Engineer: The target is a DUF2513 domain-containing protein: MKRDWELIRKIMLAIEASPCDMQVSSFSIKDYDPEIVGYHIKLLSDALLVEAINSSSDETMYEYYAQDLTLAGHEFLDNIRSDTNWNKIKTLIKSKGGELTFETIKAAASYMIVKLFS

The starting nanobody, numbered sequentially along its chain, is: EVQLVESGGGVVQPGGSLRLSCAASGFTFSSAYLYWYRQAAGIERELIASISRSGSTRYVDSVKGRFTISRDNSENTMYLQMNSLRAEDTGLYYCAAMRYDEDRGYYDYYWGQGTLVTVSS

Modelled complex:
Amino acid sequence: MKRDWELIRKIMLAIEASPCDMQVSSFSIKDYDPEIVGYHIKLLSDALLVEAINSSSDETMYEYYAQDLTLAGHEFLDNIRSDTNWNKIKTLIKSKGGELTFETIKAAASYMIVKLFS
Amino acid sequence: EVQLVESGGGVVQPGGSLRLSCAASGFTFSSAYLYWYRQAAGIERELIASISRSGSTRYVDSVKGRFTISRDNSENTMYLQMNSLRAEDTGLYYCAAMRYDEDRGYYDYYWGQGTLVTVSS
Repeated sequence: MKRDWELIRKIMLAIEASPCDMQVSSFSIKDYDPEIVGYHIKLLSDALLVEAINSSSDETMYEYYAQDLTLAGHEFLDNIRSDTNWNKIKTLIKSKGGELTFETIKAAASYMIVKLFS
Repeated sequence: EVQLVESGGGVVQPGGSLRLSCAASGFTFSSAYLYWYRQAAGIERELIASISRSGSTRYVDSVKGRFTISRDNSENTMYLQMNSLRAEDTGLYYCAAMRYDEDRGYYDYYWGQGTLVTVSS
């Protein structure tokens, strides 16, 4: 499966918007394949941006339940929440021949902040 | 231009069988993940079956053992064989395709218009 950064934004916004007694699951994003949603919750958890519970099995791969954003998750979401900032980040990374990753997005966001104060 | 056209819907008695087809054009069929969704009156459409690019299948519990999804990459067509039909299977059946857009870095979803299946005596 490939990383879908628009889906990542949707998942993180849904977690942020959830009441404290609700979870975002593999089935919570309308009209998305639950396996794809679960894979992206796994990626967010592996990156320490989301607290999640793994309920996966051999028959239900990538079944995850996201509970909360971490502090780093909130900060990451703040970088990509705005379409304007997100488009600038994507353009910067692609102009340098790079790929979108958690690390390149964080680096591009940090670079843009440093440019503003220099 | 992406097109998905469902066919094979109709009226059938409980316990009967139907075969749905989804003819696809405008994209590389073999590179897509394919899905059947079902929408009963008054509720949101639900995923009922999926088939991967390699032919791996998944089903929701309510259709397991009764429905079979398949794909024919040479004919750009996906099928849903529905056996042992029940009244609760009545609804609008959509085919869907998901394909990664390398230029934009996300999955695009394409939808058919739906074909109606009515299970009544």

Analyst: All structures and binding effects here are computed, not measured, and may be mistaken.

Engineer: Is mutating the binder's CDR3 with Tyr100Glu and Tyr107Glu favourable or unfavourable for binding?

Analyst: Strongly unfavourable, by prediction. Both tyrosines lie against target Lys2 and hydrogen-bond to the nearby backbone, and Tyr107 also contacts target Asp4 and Ile36. The variant has no reliable pose. Losing the rings and adding negative charge near Asp4 could both hurt.

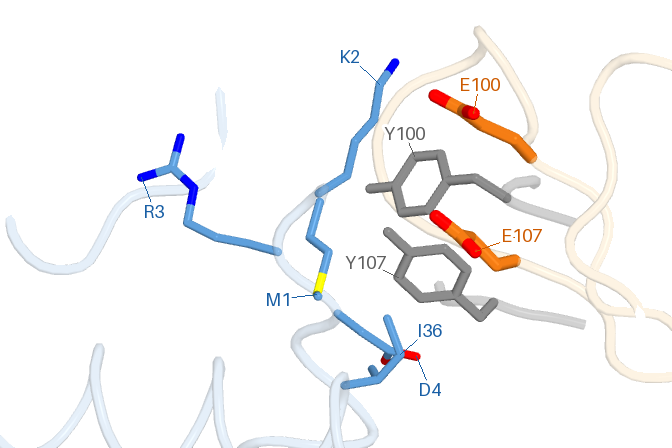
Tyr100Glu and Tyr107Glu overlaid on the starting pose near target Lys2, Arg3 and Asp4, with old side chains gray, new ones orange and target residues blue. Each close-up shows one of several predicted models, with close polar atoms joined by dashes; the text follows the consensus of the predictions, so the two can differ.

Engineer: True or false: Gly105Asn with Tyr106Asn would favour binding over the template, our best design so far.

Analyst: False; predicted binding is far worse. Binder Gly105 grazes target Arg3, Asp4 and Trp5, while Tyr106 rests on target Asp4 and Glu6. No dependable pose emerges. The loop may need glycine's flexibility, but the mutations aren't separated.

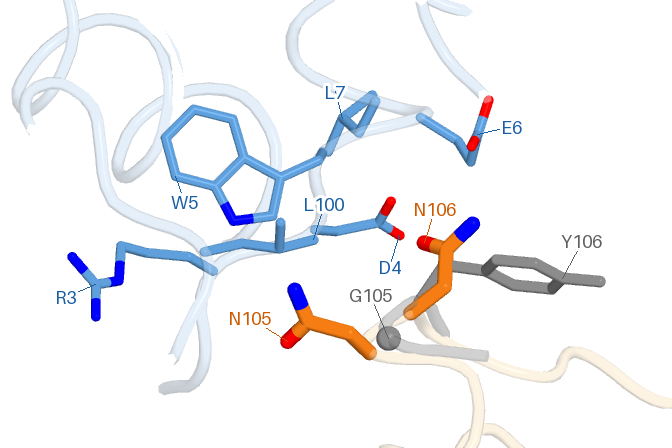
Gly105Asn and Tyr106Asn overlaid on the template's pose near target Asp4, Trp5 and Glu6.

Engineer: Would Glu102Trp with Gly105Ala mature affinity?

Analyst: No, modelled affinity erodes sharply. The pair removes binder Glu102's salt bridge to target Lys2 and again replaces the glycine. Either might explain why the variant cannot be placed with confidence.

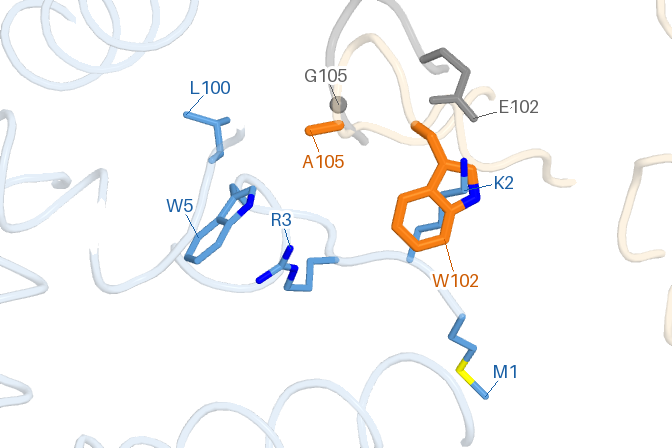
Glu102Trp and Gly105Ala overlaid on the template's pose near target Lys2, Arg3 and Trp5.

Engineer: Is Tyr107Arg a gain-of-binding variant?

Analyst: No, it is expected to lose binding. The tyrosine fits against target Lys2, Asp4 and Ile36, whereas arginine's placement is uncertain. This single mutation suggests the site prefers an aromatic ring to a flexible cation, even with Asp4 nearby.

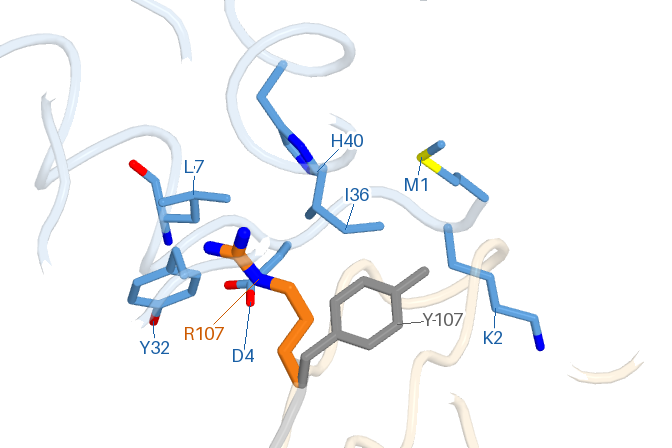
Tyr107Arg overlaid on the template's pose near target Lys2, Asp4 and Ile36.

Engineer: Would Tyr100Pro with Tyr109Ser disrupt binding?

Analyst: Yes, severe disruption is predicted. Binder Tyr100 engages target Lys2 and Arg3, and binder Tyr109 leans on target Tyr32. Without both rings there is no convincing pose. Proline might also distort CDR3, though neither mutation can be blamed alone.

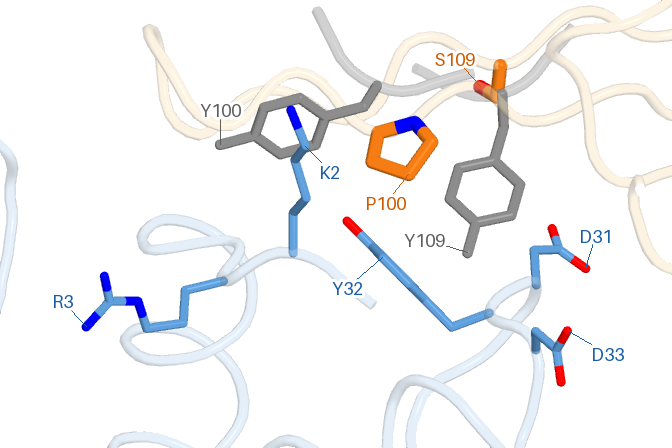
Tyr100Pro and Tyr109Ser overlaid on the template's pose near target Lys2, Arg3 and Tyr32.

Engineer: How does Arg58Ser, in CDR2, compare with the template?

Analyst: It probably underperforms. The arginine forms a salt bridge with target Glu35, which short, neutral serine cannot replace. That loss plausibly explains the variant's uncertain pose.

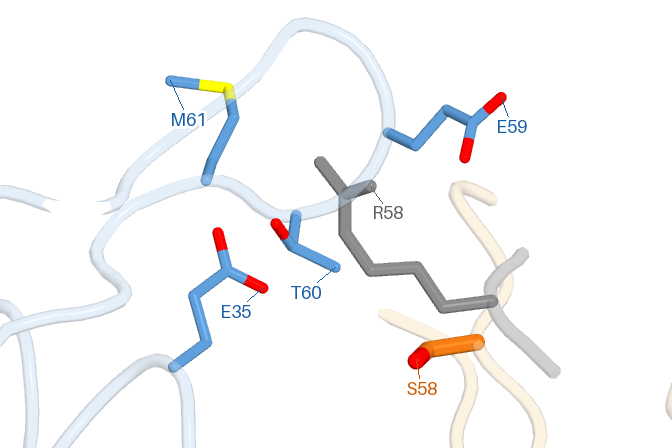
Arg58Ser near target Glu35, Thr60 and Met61.

Engineer: Is Tyr35His in CDR1, with Tyr109Arg, favourable or unfavourable?

Analyst: Favourable in the prediction, so both enter the template. Histidine keeps tyrosine's hydrogen bond and packing with target Asp33. Binder position 109 shifts from target Tyr32 to Asp31, whose charge may suit arginine. Elsewhere, binder Tyr33 gains contact with target Asp33 and Ile36. However, binder Arg58 loses its salt bridge, binder Met98 leaves Ile36, and binder Arg45 nears the like-charged target Lys30. Neither mutation earns sole credit.

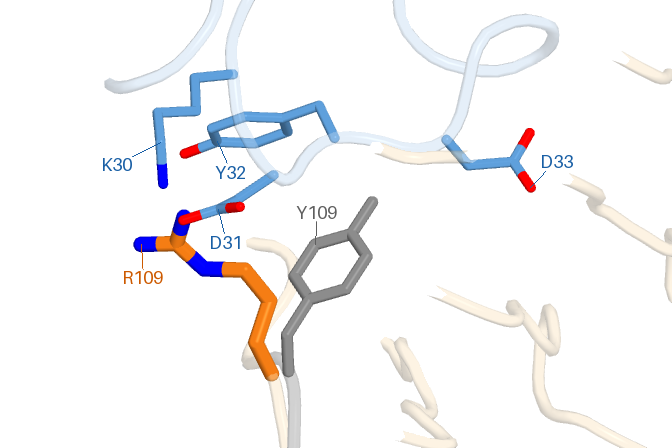
Tyr109Arg near target Asp31 and Tyr32.

Engineer: True or false: Arg53Phe with Arg58Met, both in CDR2, would favour binding.

Analyst: False; computed binding falls steeply. Binder Arg53 only brushes target Met1, but Arg58 lies across target Phe27, Pro34 and Glu35 and hydrogen-bonds to the Met61 backbone. The variant has no trustworthy pose. Losing Arg58 seems the likelier cause, since serine there also hurts.

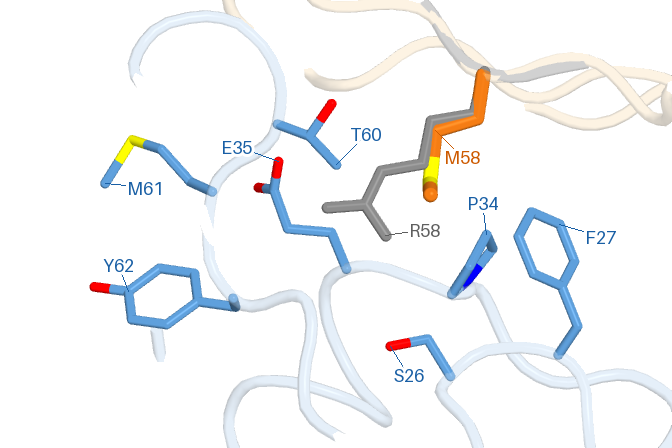
Arg58Met overlaid on the template's pose near target Phe27, Pro34, Glu35 and Met61.

Engineer: Would Arg53Lys with Tyr106Asp be affinity-maturing?

Analyst: No, predicted affinity drops greatly. Lysine preserves the charge at a marginal contact, while aspartate replaces a ring beside target Asp4 and Glu6. Repulsion among those acids is plausible, although the new pose is unresolved and neither mutation is isolated.

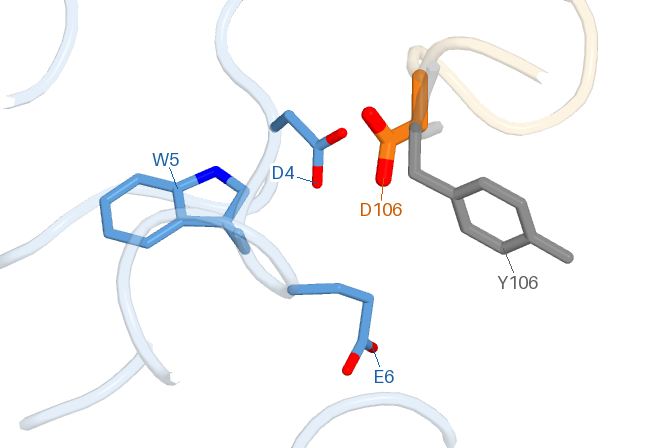
Tyr106Asp overlaid on the template's pose near target Asp4, Trp5 and Glu6.

Engineer: Does Tyr100Trp with Tyr107Glu gain binding?

Analyst: No, it loses heavily in the prediction. The tyrosines holding target Lys2 through Asp4 are replaced, and no clear pose remains. Keeping binder position 100 aromatic doesn't rescue the pair: tryptophan may be too bulky, glutamate may repel Asp4, or both.

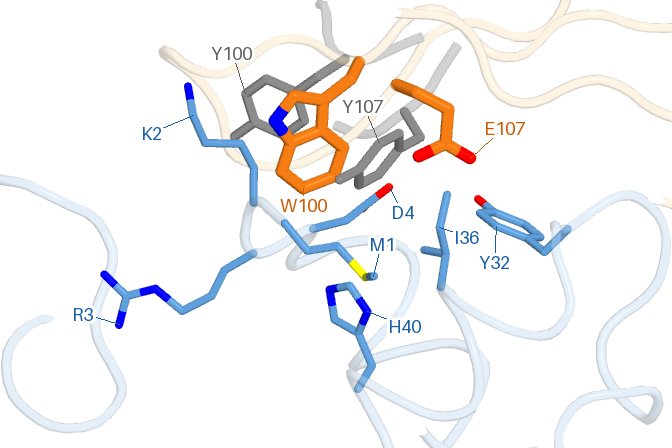
Tyr100Trp and Tyr107Glu overlaid on the template's pose near target Lys2, Asp4 and Ile36.

Engineer: Would Tyr106Gly disrupt binding?

Analyst: No, modelled binding looks undisturbed, and the template stays as it is. Packing against target Asp4 and Glu6 dwindles to a faint touch on Asp4. Perhaps in compensation, binder Met98 reaches target Ile36, binder Glu102 settles against target Lys2, and binder Arg45 no longer crowds target Lys30. This ring appears dispensable, so the earlier losses involving it probably reflect its replacements or the accompanying mutations.

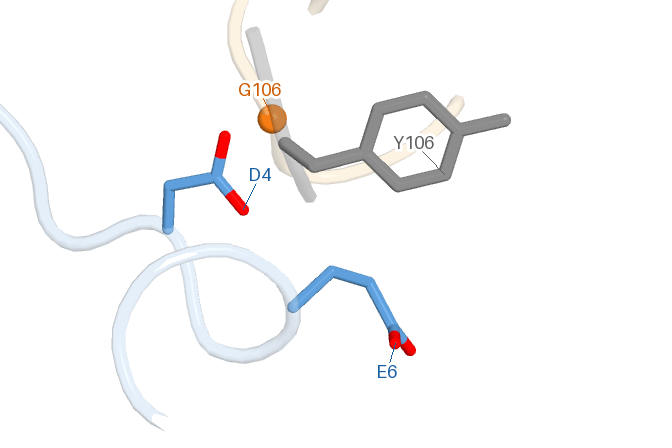
Tyr106Gly near target Asp4 and Glu6.

Engineer: How does Met98Tyr with Arg109Ser, both in CDR3, affect the binder?

Analyst: It probably underperforms the template. Methionine rests on target Tyr32 and Asp33, whereas tyrosine contacts target Asp31 and Tyr32 and hydrogen-bonds to the Asp31 backbone. Serine gives up arginine's contact with Asp31. The new bond apparently fails to offset the losses, but this trial cannot apportion them.

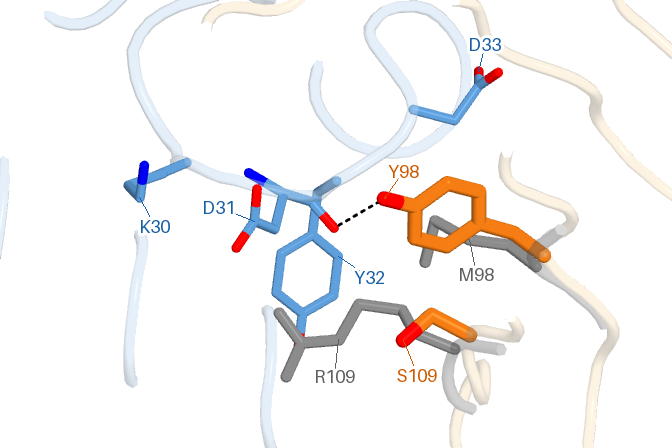
Met98Tyr and Arg109Ser near target Asp31, Tyr32 and Asp33.

Engineer: Is His35Asn favourable or unfavourable for binding?

Analyst: It is predicted to be favourable, and joins the template. Asparagine keeps the hydrogen bond to target Asp33 without histidine's packing, and binder Met98 regains target Ile36. A smaller polar side chain may let its neighbours sit closer.

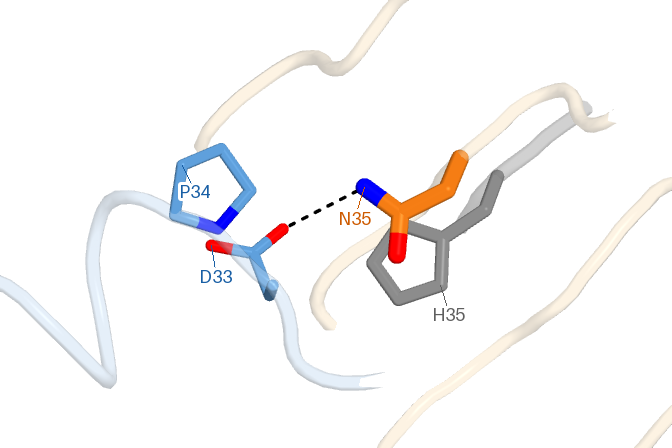
His35Asn near target Asp33 and Pro34.

Engineer: True or false: Tyr33Lys, in CDR1, would favour binding.

Analyst: False; it is expected to weaken binding. The tyrosine covers target Met1, Asp33 and Ile36. Lysine forms salt bridges with target Asp33 and Glu35 but abandons Met1 and Ile36, while binder Arg58 loses its Glu35 contact and its hydrogen bond to target Met61. Broad packing seems worth more here than added charge pairs.

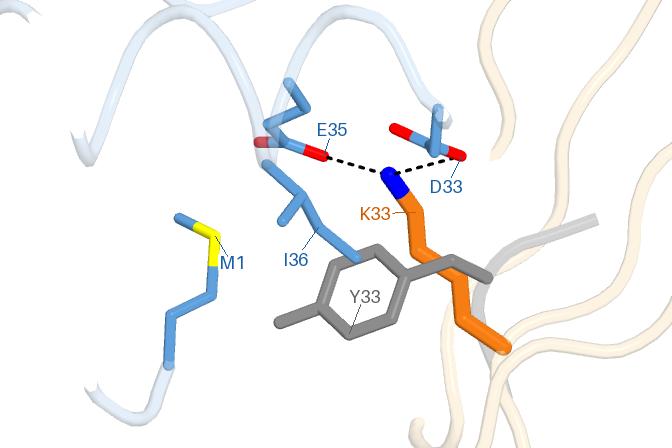
Tyr33Lys near target Met1, Asp33, Glu35 and Ile36.

Engineer: Would Ser50Gly in CDR2, with Tyr100Ala, mature affinity?

Analyst: No, computed affinity erodes badly. Binder Ser50 touches target Pro34, and binder Tyr100 holds target Lys2 and the Arg3 backbone. Trimming both leaves the pose uncertain. Every replacement of Tyr100 so far fares poorly, though always alongside another mutation.

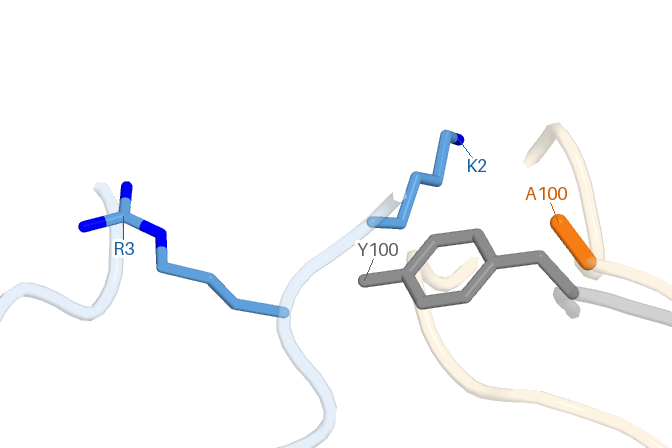
Tyr100Ala near target Lys2 and Arg3.

Engineer: Should Arg53Ile with Arg109Ser count as a gain-of-binding variant?

Analyst: Yes, a large gain is predicted, and both enter the template. Isoleucine makes no lasting contact where arginine skimmed target Met1. Serine only grazes target Asp31, where arginine lay against Asp31 and Tyr32, and binder Tyr106 loses target Asp4. These contacts don't explain the gain. Serine at 109 also appears in losing pairs, and neither mutation is tested alone.

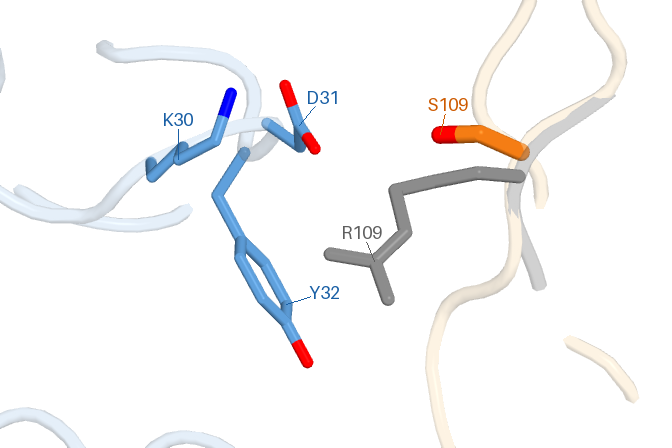
Arg109Ser near target Lys30, Asp31 and Tyr32.

Engineer: Would Met98Lys disrupt binding?

Analyst: Yes, severely, according to the prediction. Methionine nestles against target Tyr32, Asp33 and Ile36, while the lysine variant has no reliable pose. Burying a charge in that partly hydrophobic patch probably costs more than Asp33 could repay.

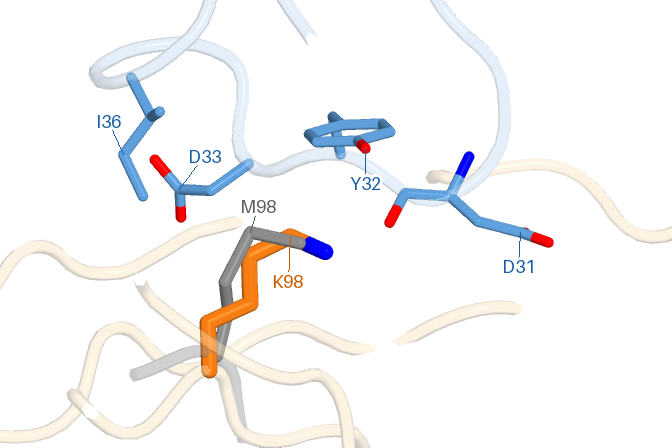
Met98Lys overlaid on the template's pose near target Tyr32, Asp33 and Ile36.

Engineer: Which design ranks best overall?

Analyst: The one carrying Tyr35Asn, Arg53Ile and Tyr109Ser, with a confidently modelled interface and far better predicted binding than the start: EVQLVESGGGVVQPGGSLRLSCAASGFTFSSAYLNWYRQAAGIERELIASISISGSTRYVDSVKGRFTISRDNSENTMYLQMNSLRAEDTGLYYCAAMRYDEDRGYYDSYWGQGTLVTVSS

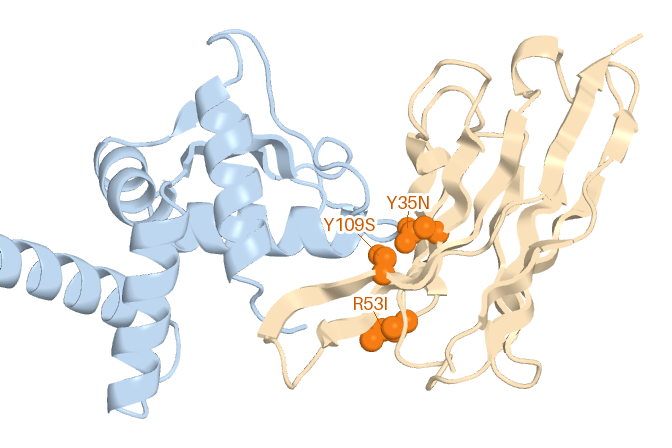
The final complex, with the target pale blue, the binder pale orange and side chains that differ from the start as orange spheres.

Engineer: What does this target want from a binder?

Analyst: At the target's N-terminus, the predictions favour tyrosine at binder position 107 and probably 100, for packing and hydrogen bonds to the target backbone, with binder Glu102 pairing with target Lys2. Binder Gly105 may be worth keeping, while the ring at 106 looks optional.

Along target Asp31 to Ile36, they favour a binder with an aromatic ring at 33, a small hydrogen-bonding side chain at 35, uncharged methionine at 98 and arginine at 58, which in the final design again forms a salt bridge with target Glu35. Binder framework residues Tyr37, Arg45 and Trp111 meet target Asp31, and binder Leu47 covers target Phe27 and Pro34. Binder Ile53 and Ser109 are favoured as a pair, for unclear reasons.

The predictions argue against putting charges in place of the packing residues at binder positions 33, 98 and 107, even when an opposite charge sits nearby on the target.